Designing a nanobody against a plasmid stabilization protein

A lone histidine sits on a strand beside a largely helical site on the target, a plasmid stabilization system protein from the Patescibacteria group. The helices mix aromatic and aliphatic side chains with polar and charged ones.

Target sequence: MQHFLSKQFEKSFSKLSRGVKSKAIGQLTIFVVDHMDVRLNNHSLAGKWSNYRSINITGNIRAIYIEVNENTARFVDIGSHPKLYG

Starting nanobody (VHH) sequence: QVQLQQSGGGLVQAGGSLRLSCAASGRTFRYLNMGWFRQAPGKEREFVGGIRATDGSTTYADSVRGRFTISRDDAKATVYLQMNSLKPEDTAVYYCATTLPGLRISRESNVAIWGQGTQVTVSS

In silico complex, binder last:
């Protein structure tokens, strides 16, 4: 799966702790290889985030993306559950 | 988890050369943008150069352009920093670094994983 990261995602990522950033590398690399890998807990979202999908970064940190087409994802934000869904 | 293991470094006379190595653990190396930073005593850490995973393109700080070369070996999961025409001002601890695919390695705030650091000392 090809992907690109929005400016908002980059801004949010820069504020994360070093440990969370390290886990994000692992999870995004899994996503590039196989975006439906069970370790990602990839699932569709509703409400505010209708048409978007989520993958897990840590127990409470998620990365939110939308499929631009069958093979391309745009990541739009990353953060804790309350920050993203609250 | 990706871990970065550095090797190389040491003491060299001005005008000499050194090559630093940074080996990445795991099977994800080919997806990682890689870079090098350095920190001289009493100074803030600064970007030295980086190499993009997607196309192998390189970027260098002005202070090292033309003297330092970054390359990668996907088979060995290793990135190299070839340092030529070394100056006493190049004396620092050198760190390899990586960030998410798609983020600029040149921004320290984007760095997610650091190597342990390697001392380079250039005597006059």
């Amino acid at each position: 799966m090809q992907h690109f990261l929005s400016k908002q995602f980059e801004k949010s990522f820069s504020k994360l702790s070093r440990g969370v950033k390290s886990k994000a590398i692992g999870q995004l690399t899994i996503f590039v290889v196989d975006h439906m890998d069970v370790r990602l807990n990839n699932h569709s979202l509703a409400g505010k985030w209708s048409n978007y999908r989520s993958i897990n970064i840590t127990g409470n940190i998620r990365a939110i993306y939308i499929e631009v087409n069958e093979n391309t994802a745009r990541f739009v934000d990353i953060g804790s559950h309350p920050k993203l869904y609250g | 988890q990706v871990q970065l293991q550095q090797s190389g470094g040491g003491l060299v006379q001005a005008g000499g050369s050194l090559r630093l190595s940074c080996a990445a653990s795991g099977r994800t190396f080919r997806y990682l943008n890689m870079g090098w930073f350095r920190q001289a005593p009493g100074k803030e850490r600064e970007f030295v150069g980086g190499i993009r995973a997607t196309d192998g393109s390189t970027t260098y700080a002005d202070s090292v352009r033309g003297r330092f070369t970054i390359s990668r070996d996907d088979a060995k999961a290793t990135v190299y920093l070839q340092m030529n025409s070394l100056k006493p001002e190049d004396t620092a601890v050198y760190y390899c670094a990586t960030t998410l695919p798609g983020l600029r390695i040149s921004r320290e705030s984007n760095v997610a994983i650091w190597g342990q650091g390697t001392q380079v000392t250039v005597s006059s």

Every structure and outcome here is a prediction drawn from a modeled interface, and none has been measured. Residues are numbered sequentially along each chain, without an antibody numbering scheme. Each candidate makes one replacement in the baseline, meaning the best binder so far, which at first is the starting nanobody.

1. Problem: In the binder's CDR3 loop, A112 rests against target K21 and I25. How does A112F fare? Solution: It ranks far worse and is dropped. No reliable pose emerges, perhaps because a phenyl ring cannot fit where a methyl group sits.

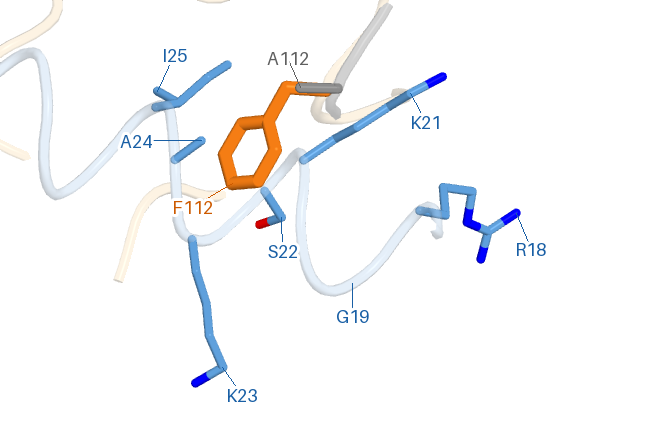
A112F laid onto the baseline's pose near target K21, S22 and I25, with the old side chain gray, the new one orange and target residues blue. Throughout, dashed lines are the polar contacts of just the one model drawn; the text goes by what most predictions agree on, which may be fewer bonds.

2. Problem: G102 in CDR3 only grazes target L5. What does G102I do? Solution: The calculation disfavors it. The isoleucine meets target H3 and binder P101 reaches target L28, but binder L100 leaves target L5, and the hydrogen bonds from binder P101 and N110 to target H3 and E10 vanish. The branched side chain may displace the loop.

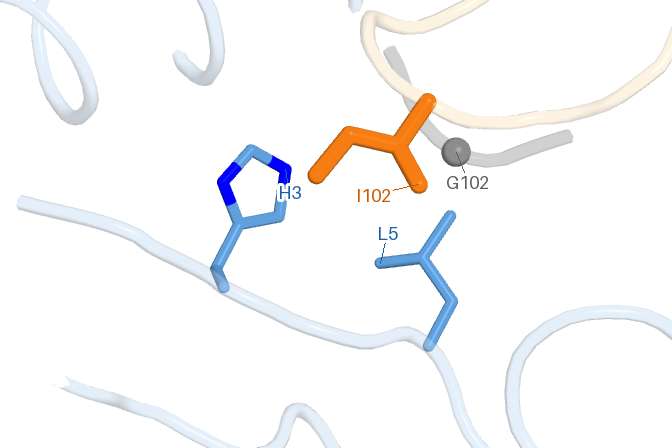
G102I with target H3 and L5.

3. Problem: CDR3 residue L103 lies against target L5, E10 and F13. What follows from L103Y? Solution: This candidate is strongly disfavored. It cannot be placed with confidence, and the longer, rigid tyrosine may overfill a space that suits leucine.

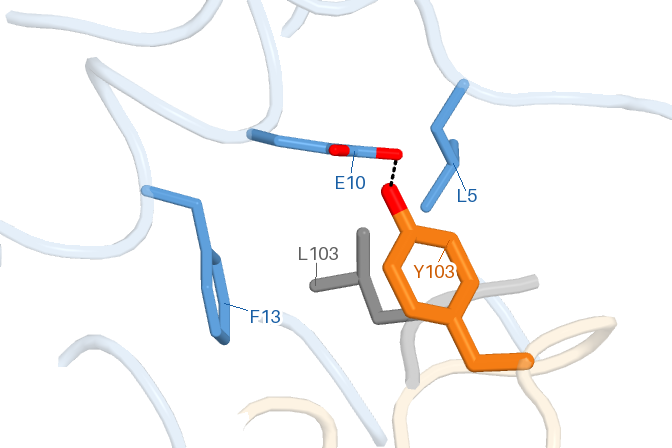
L103Y with target L5, E10 and F13.

4. Problem: S109 in CDR3 makes a backbone hydrogen bond to target K21. Where does S109Y rank? Solution: It ranks about level with the baseline, so serine stays. Tyrosine keeps the bond and adds contact with target S14. A bond made through the backbone probably depends little on the side chain.

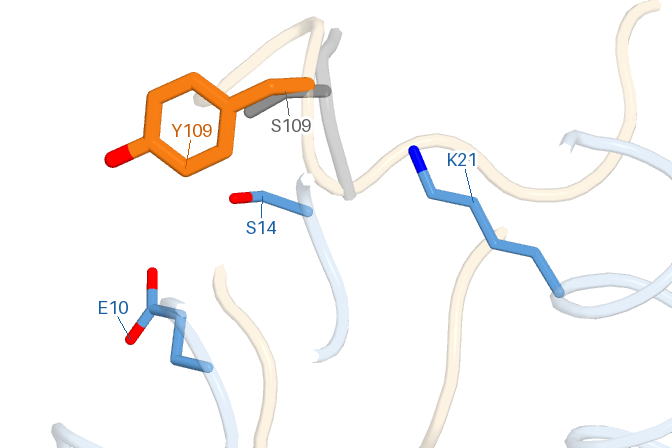
S109Y with target E10, S14 and K21.

5. Problem: CDR3 residue L100 nestles among target L5, F9, F13, A24, I25 and L28. How does L100Y compare? Solution: It ranks worse. No dependable pose is found, but a large ring bearing a hydroxyl plausibly suits this hydrophobic pocket poorly.

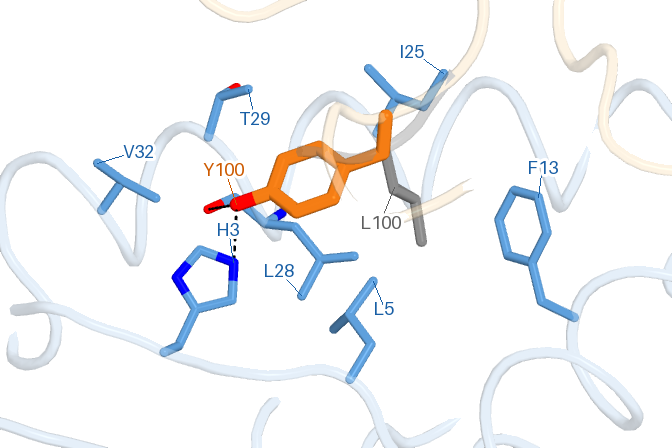
L100Y with target residues including L5, F13, I25 and L28.

6. Problem: Binder G102 has only its faint contact with target L5. What happens with G102S? Solution: The calculation favors it, and G102S enters the baseline. Serine lies against target H3 and hydrogen bonds to it, while binder P101 gains target L28. A small polar group seems to suit the histidine, even though binder N110 loses its bond to target E10.

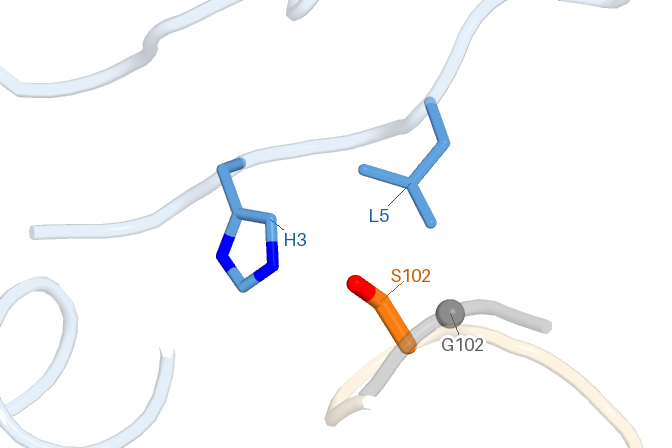
G102S with target H3 and L5.

7. Problem: P101 in CDR3 now touches target L28 and bonds through its backbone to target H3. What is the effect of P101I? Solution: The candidate ranks worse. Isoleucine only brushes H3, and binder L100 loses target F9 and A24. New contacts form elsewhere, but binder R45 also nears the like-charged target R18. Proline's rigidity may be what holds the loop in place.

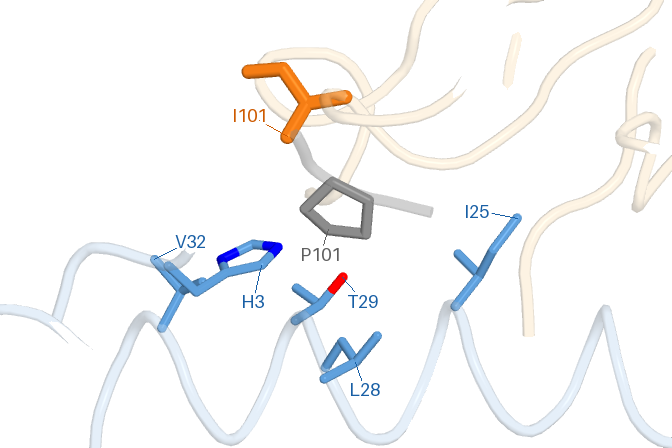
P101I with target H3, I25, L28, T29 and V32.

8. Problem: Binder L100 occupies the pocket lined by target L5, F9, F13, A24, I25 and L28. How does L100F fare? Solution: It ranks far worse. The ring keeps L5 and L28 but trades the rest for target H3 and V32, and binder I113 loses target I25. Phenylalanine appears too bulky to sit where leucine does.

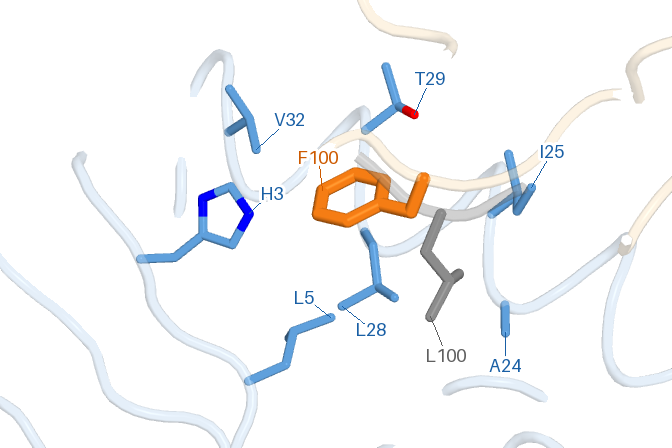
L100F with target residues including H3, L5, L28 and V32.

9. Problem: T99 in CDR3 lightly touches target F13 and I25. What does T99I bring? Solution: It is disfavored by the calculation. Isoleucine finds no lasting contact. Binder L32 and S102 gain interactions, but binder Y31 loses target T29 and V33 and binder L100 loses target F9, suggesting an unhelpful shift in how the nanobody sits.

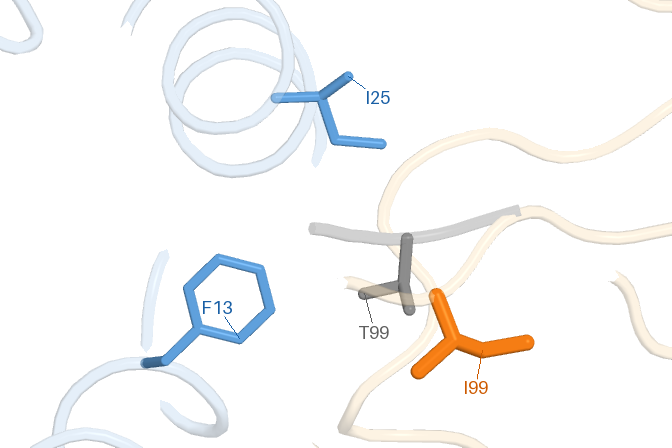
T99I with target F13 and I25.

10. Problem: In the binder's CDR1 loop, Y31 covers target T29, V32 and V33. Where does Y31T rank? Solution: It ranks far worse than the baseline. Threonine makes no stable contact and is probably too short to reach this largely nonpolar patch. The losses extend into CDR3, where L100 leaves target A24 and P101 leaves target H3 and L28.

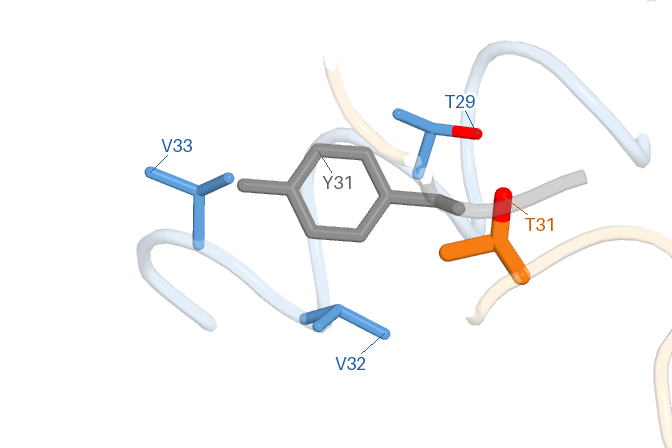
Y31T with target T29, V32 and V33.

11. Problem: CDR3 residue N110 now merely skims target F13. What comes of N110H? Solution: It ranks better and is carried forward alongside G102S. Histidine makes only glancing contact with target E10 and F13, so the contacts do not explain the gain.

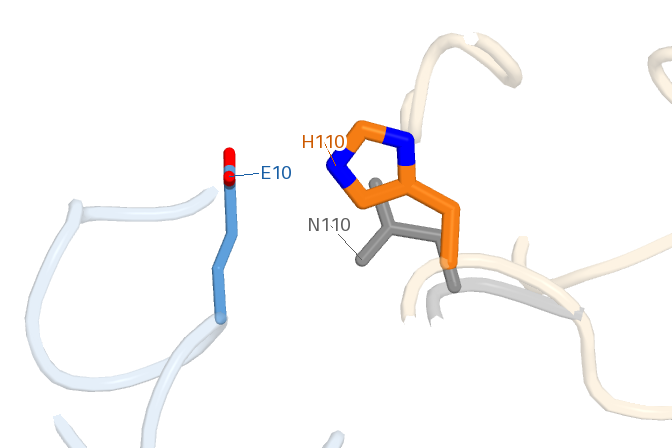
N110H with target E10.

12. Problem: With N110H in place, binder L100 still contacts target L5, F9, F13, A24, I25 and L28. How does L100F fare in this setting? Solution: The calculation strongly disfavors it. The ring lies against target H3, I25, L28 and V32, away from F9 and F13. Binder S102 and L103 gain target L5, but binder P101 and S102 lose hydrogen bonds to target H3. Poor fit again seems the likely cause.

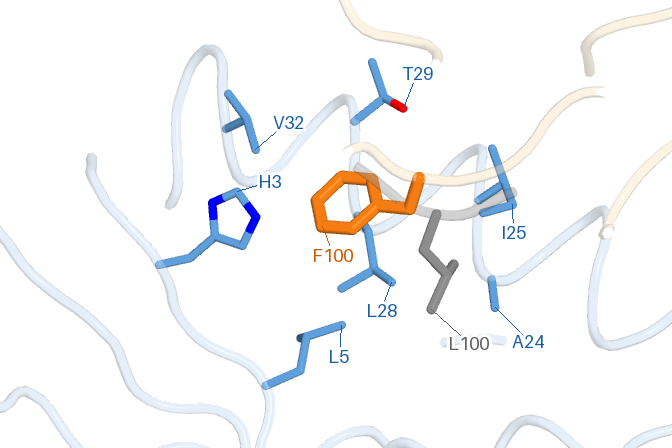
L100F with target residues including H3, I25, L28 and V32.

13. Problem: V111 in CDR3 has marginal contact with target K21. What does V111W do? Solution: The candidate ranks far worse. With no trustworthy pose there are no contacts to explain this, though the large indole may disturb the loop's shape.

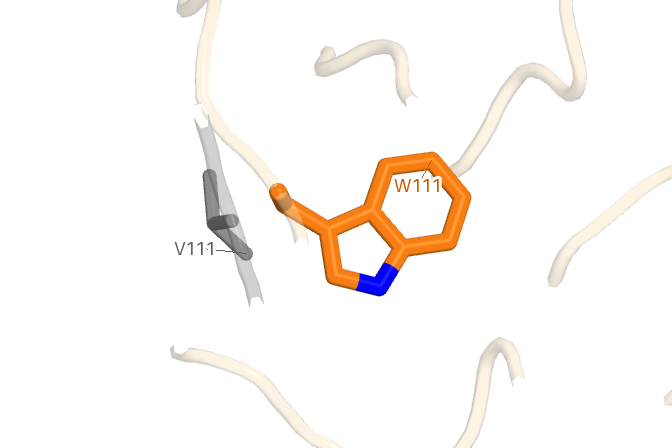
V111W, with no target residue near enough to be drawn.

14. Problem: Binder L100 sits among target L5, F9, F13, A24, I25 and L28. What is the result of L100R? Solution: It is heavily disfavored. The modeled complex is uncertain, as might be expected when a long, charged side chain faces a nonpolar pocket.

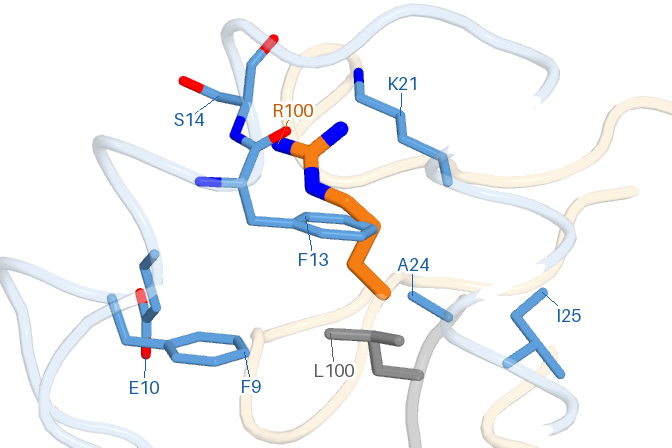
L100R laid onto the baseline's pose, with target residues including F9, F13, A24 and I25.

15. Problem: E108 in CDR3 has no persistent contact with the target. How does E108P compare? Solution: The ranking is essentially unchanged, and glutamate stays. Proline also makes no lasting contact, so this side chain probably contributes little to the interface.

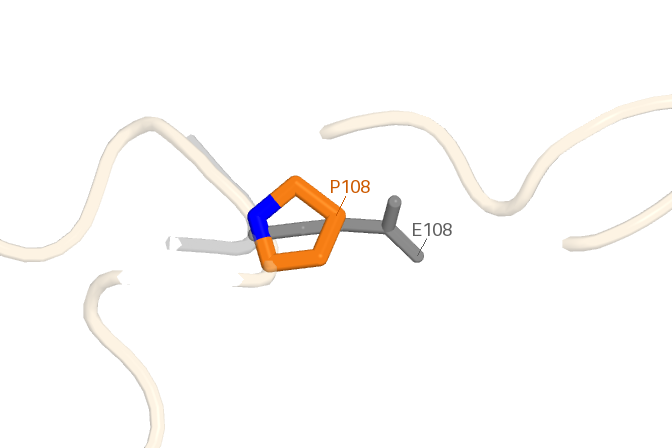
E108P, with no target residue near enough to be drawn.

16. Problem: Binder P101 has its backbone bond to target H3 and its contact with target L28. What happens with P101L? Solution: It ranks far worse. Leucine holds neither interaction. Although binder S102 and L103 pick up target L5, binder L100 loses it, S102 loses its bond to the H3 backbone, and binder I113 leaves target I25. The loop may rearrange without the proline ring.

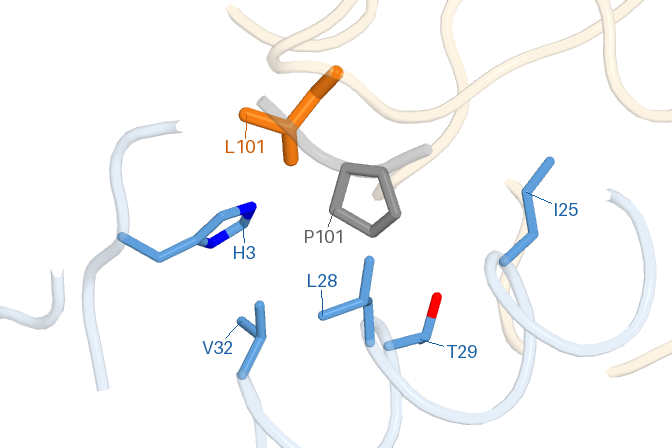
P101L with target H3, I25, L28, T29 and V32.

17. Problem: The same binder proline, set against target H3 and L28, becomes aspartate. Where does P101D rank? Solution: The calculation strongly disfavors it. No convincing pose results. Aspartate removes the backbone constraint and presumably also puts a charge beside the nonpolar L28.

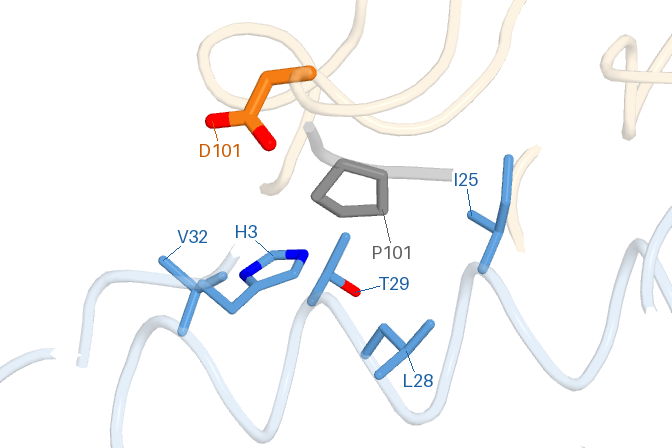
P101D with target H3, I25, L28, T29 and V32.

18. Problem: Binder L100 touches target L5, F9, F13, A24, I25 and L28. What follows from L100I? Solution: It ranks far better and joins G102S and N110H in the baseline. Isoleucine keeps all these contacts except L5, which binder L103 takes up. With the same size and nonpolar character but an earlier branch, it may match the pocket's shape more closely.

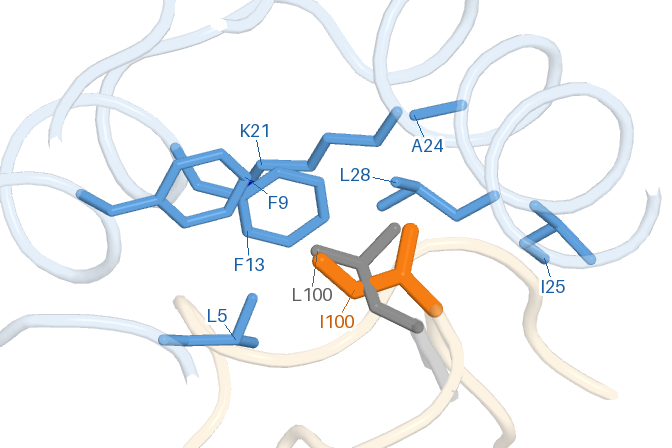
L100I with target residues including F9, F13, A24, I25 and L28.

19. Problem: Binder A112 lies against target K21 and I25. How does A112H fare? Solution: It ranks far worse. Histidine contacts target F13 instead, binder I100 loses target F9 and A24, and the bond to target S22 passes from binder Q1 to the backbone of binder V2. As with phenylalanine here, added bulk probably pushes the binder out of position.

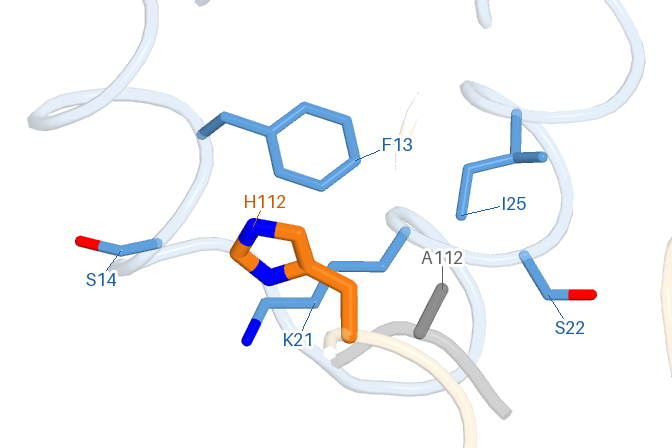
A112H with target F13, S14, K21, S22 and I25.

The best design overall carries L100I, G102S and N110H. It ranks far better than the starting nanobody, and its interface is predicted with confidence.

Final sequence: QVQLQQSGGGLVQAGGSLRLSCAASGRTFRYLNMGWFRQAPGKEREFVGGIRATDGSTTYADSVRGRFTISRDDAKATVYLQMNSLKPEDTAVYYCATTIPSLRISRESHVAIWGQGTQVTVSS

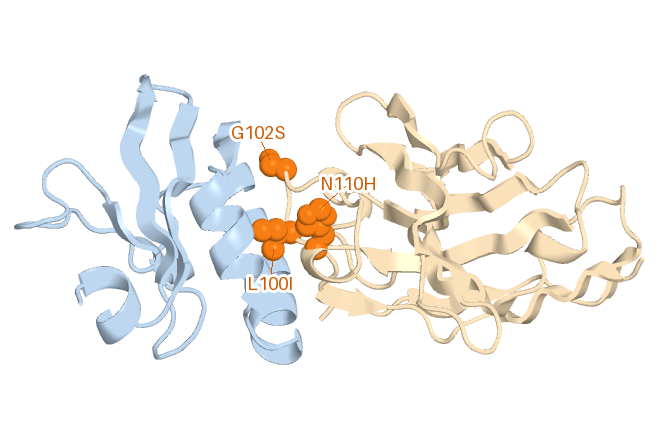
The final complex, with the target pale blue, the binder pale orange and the side chains changed by L100I, G102S and N110H as orange spheres.

Against this target, the predictions favor a CDR3 that places a medium-sized aliphatic side chain, best of those tried isoleucine, at binder position 100, among target F9, F13, A24, I25 and L28. Next along the binder, they favor proline at 101 and a small hydrogen-bonding serine at 102, both engaging target H3, then leucine at 103 against target L5, E10 and F13. They also favor tyrosine at binder 31 over target T29, V32 and V33, and a small alanine at binder 112 beside target K21 and I25. Histidine is preferred to asparagine at binder 110 for reasons that are unclear. Binder Q1, T28 and I113 make further contacts but are untested, while positions 108 and 109 tolerate the replacements tried.

The predictions argue against aromatic or positively charged residues at binder 100, replacing the proline at 101, isoleucine at 99 or 102, shortening the side chain at 31, and bulky rings at 103, 111 or 112.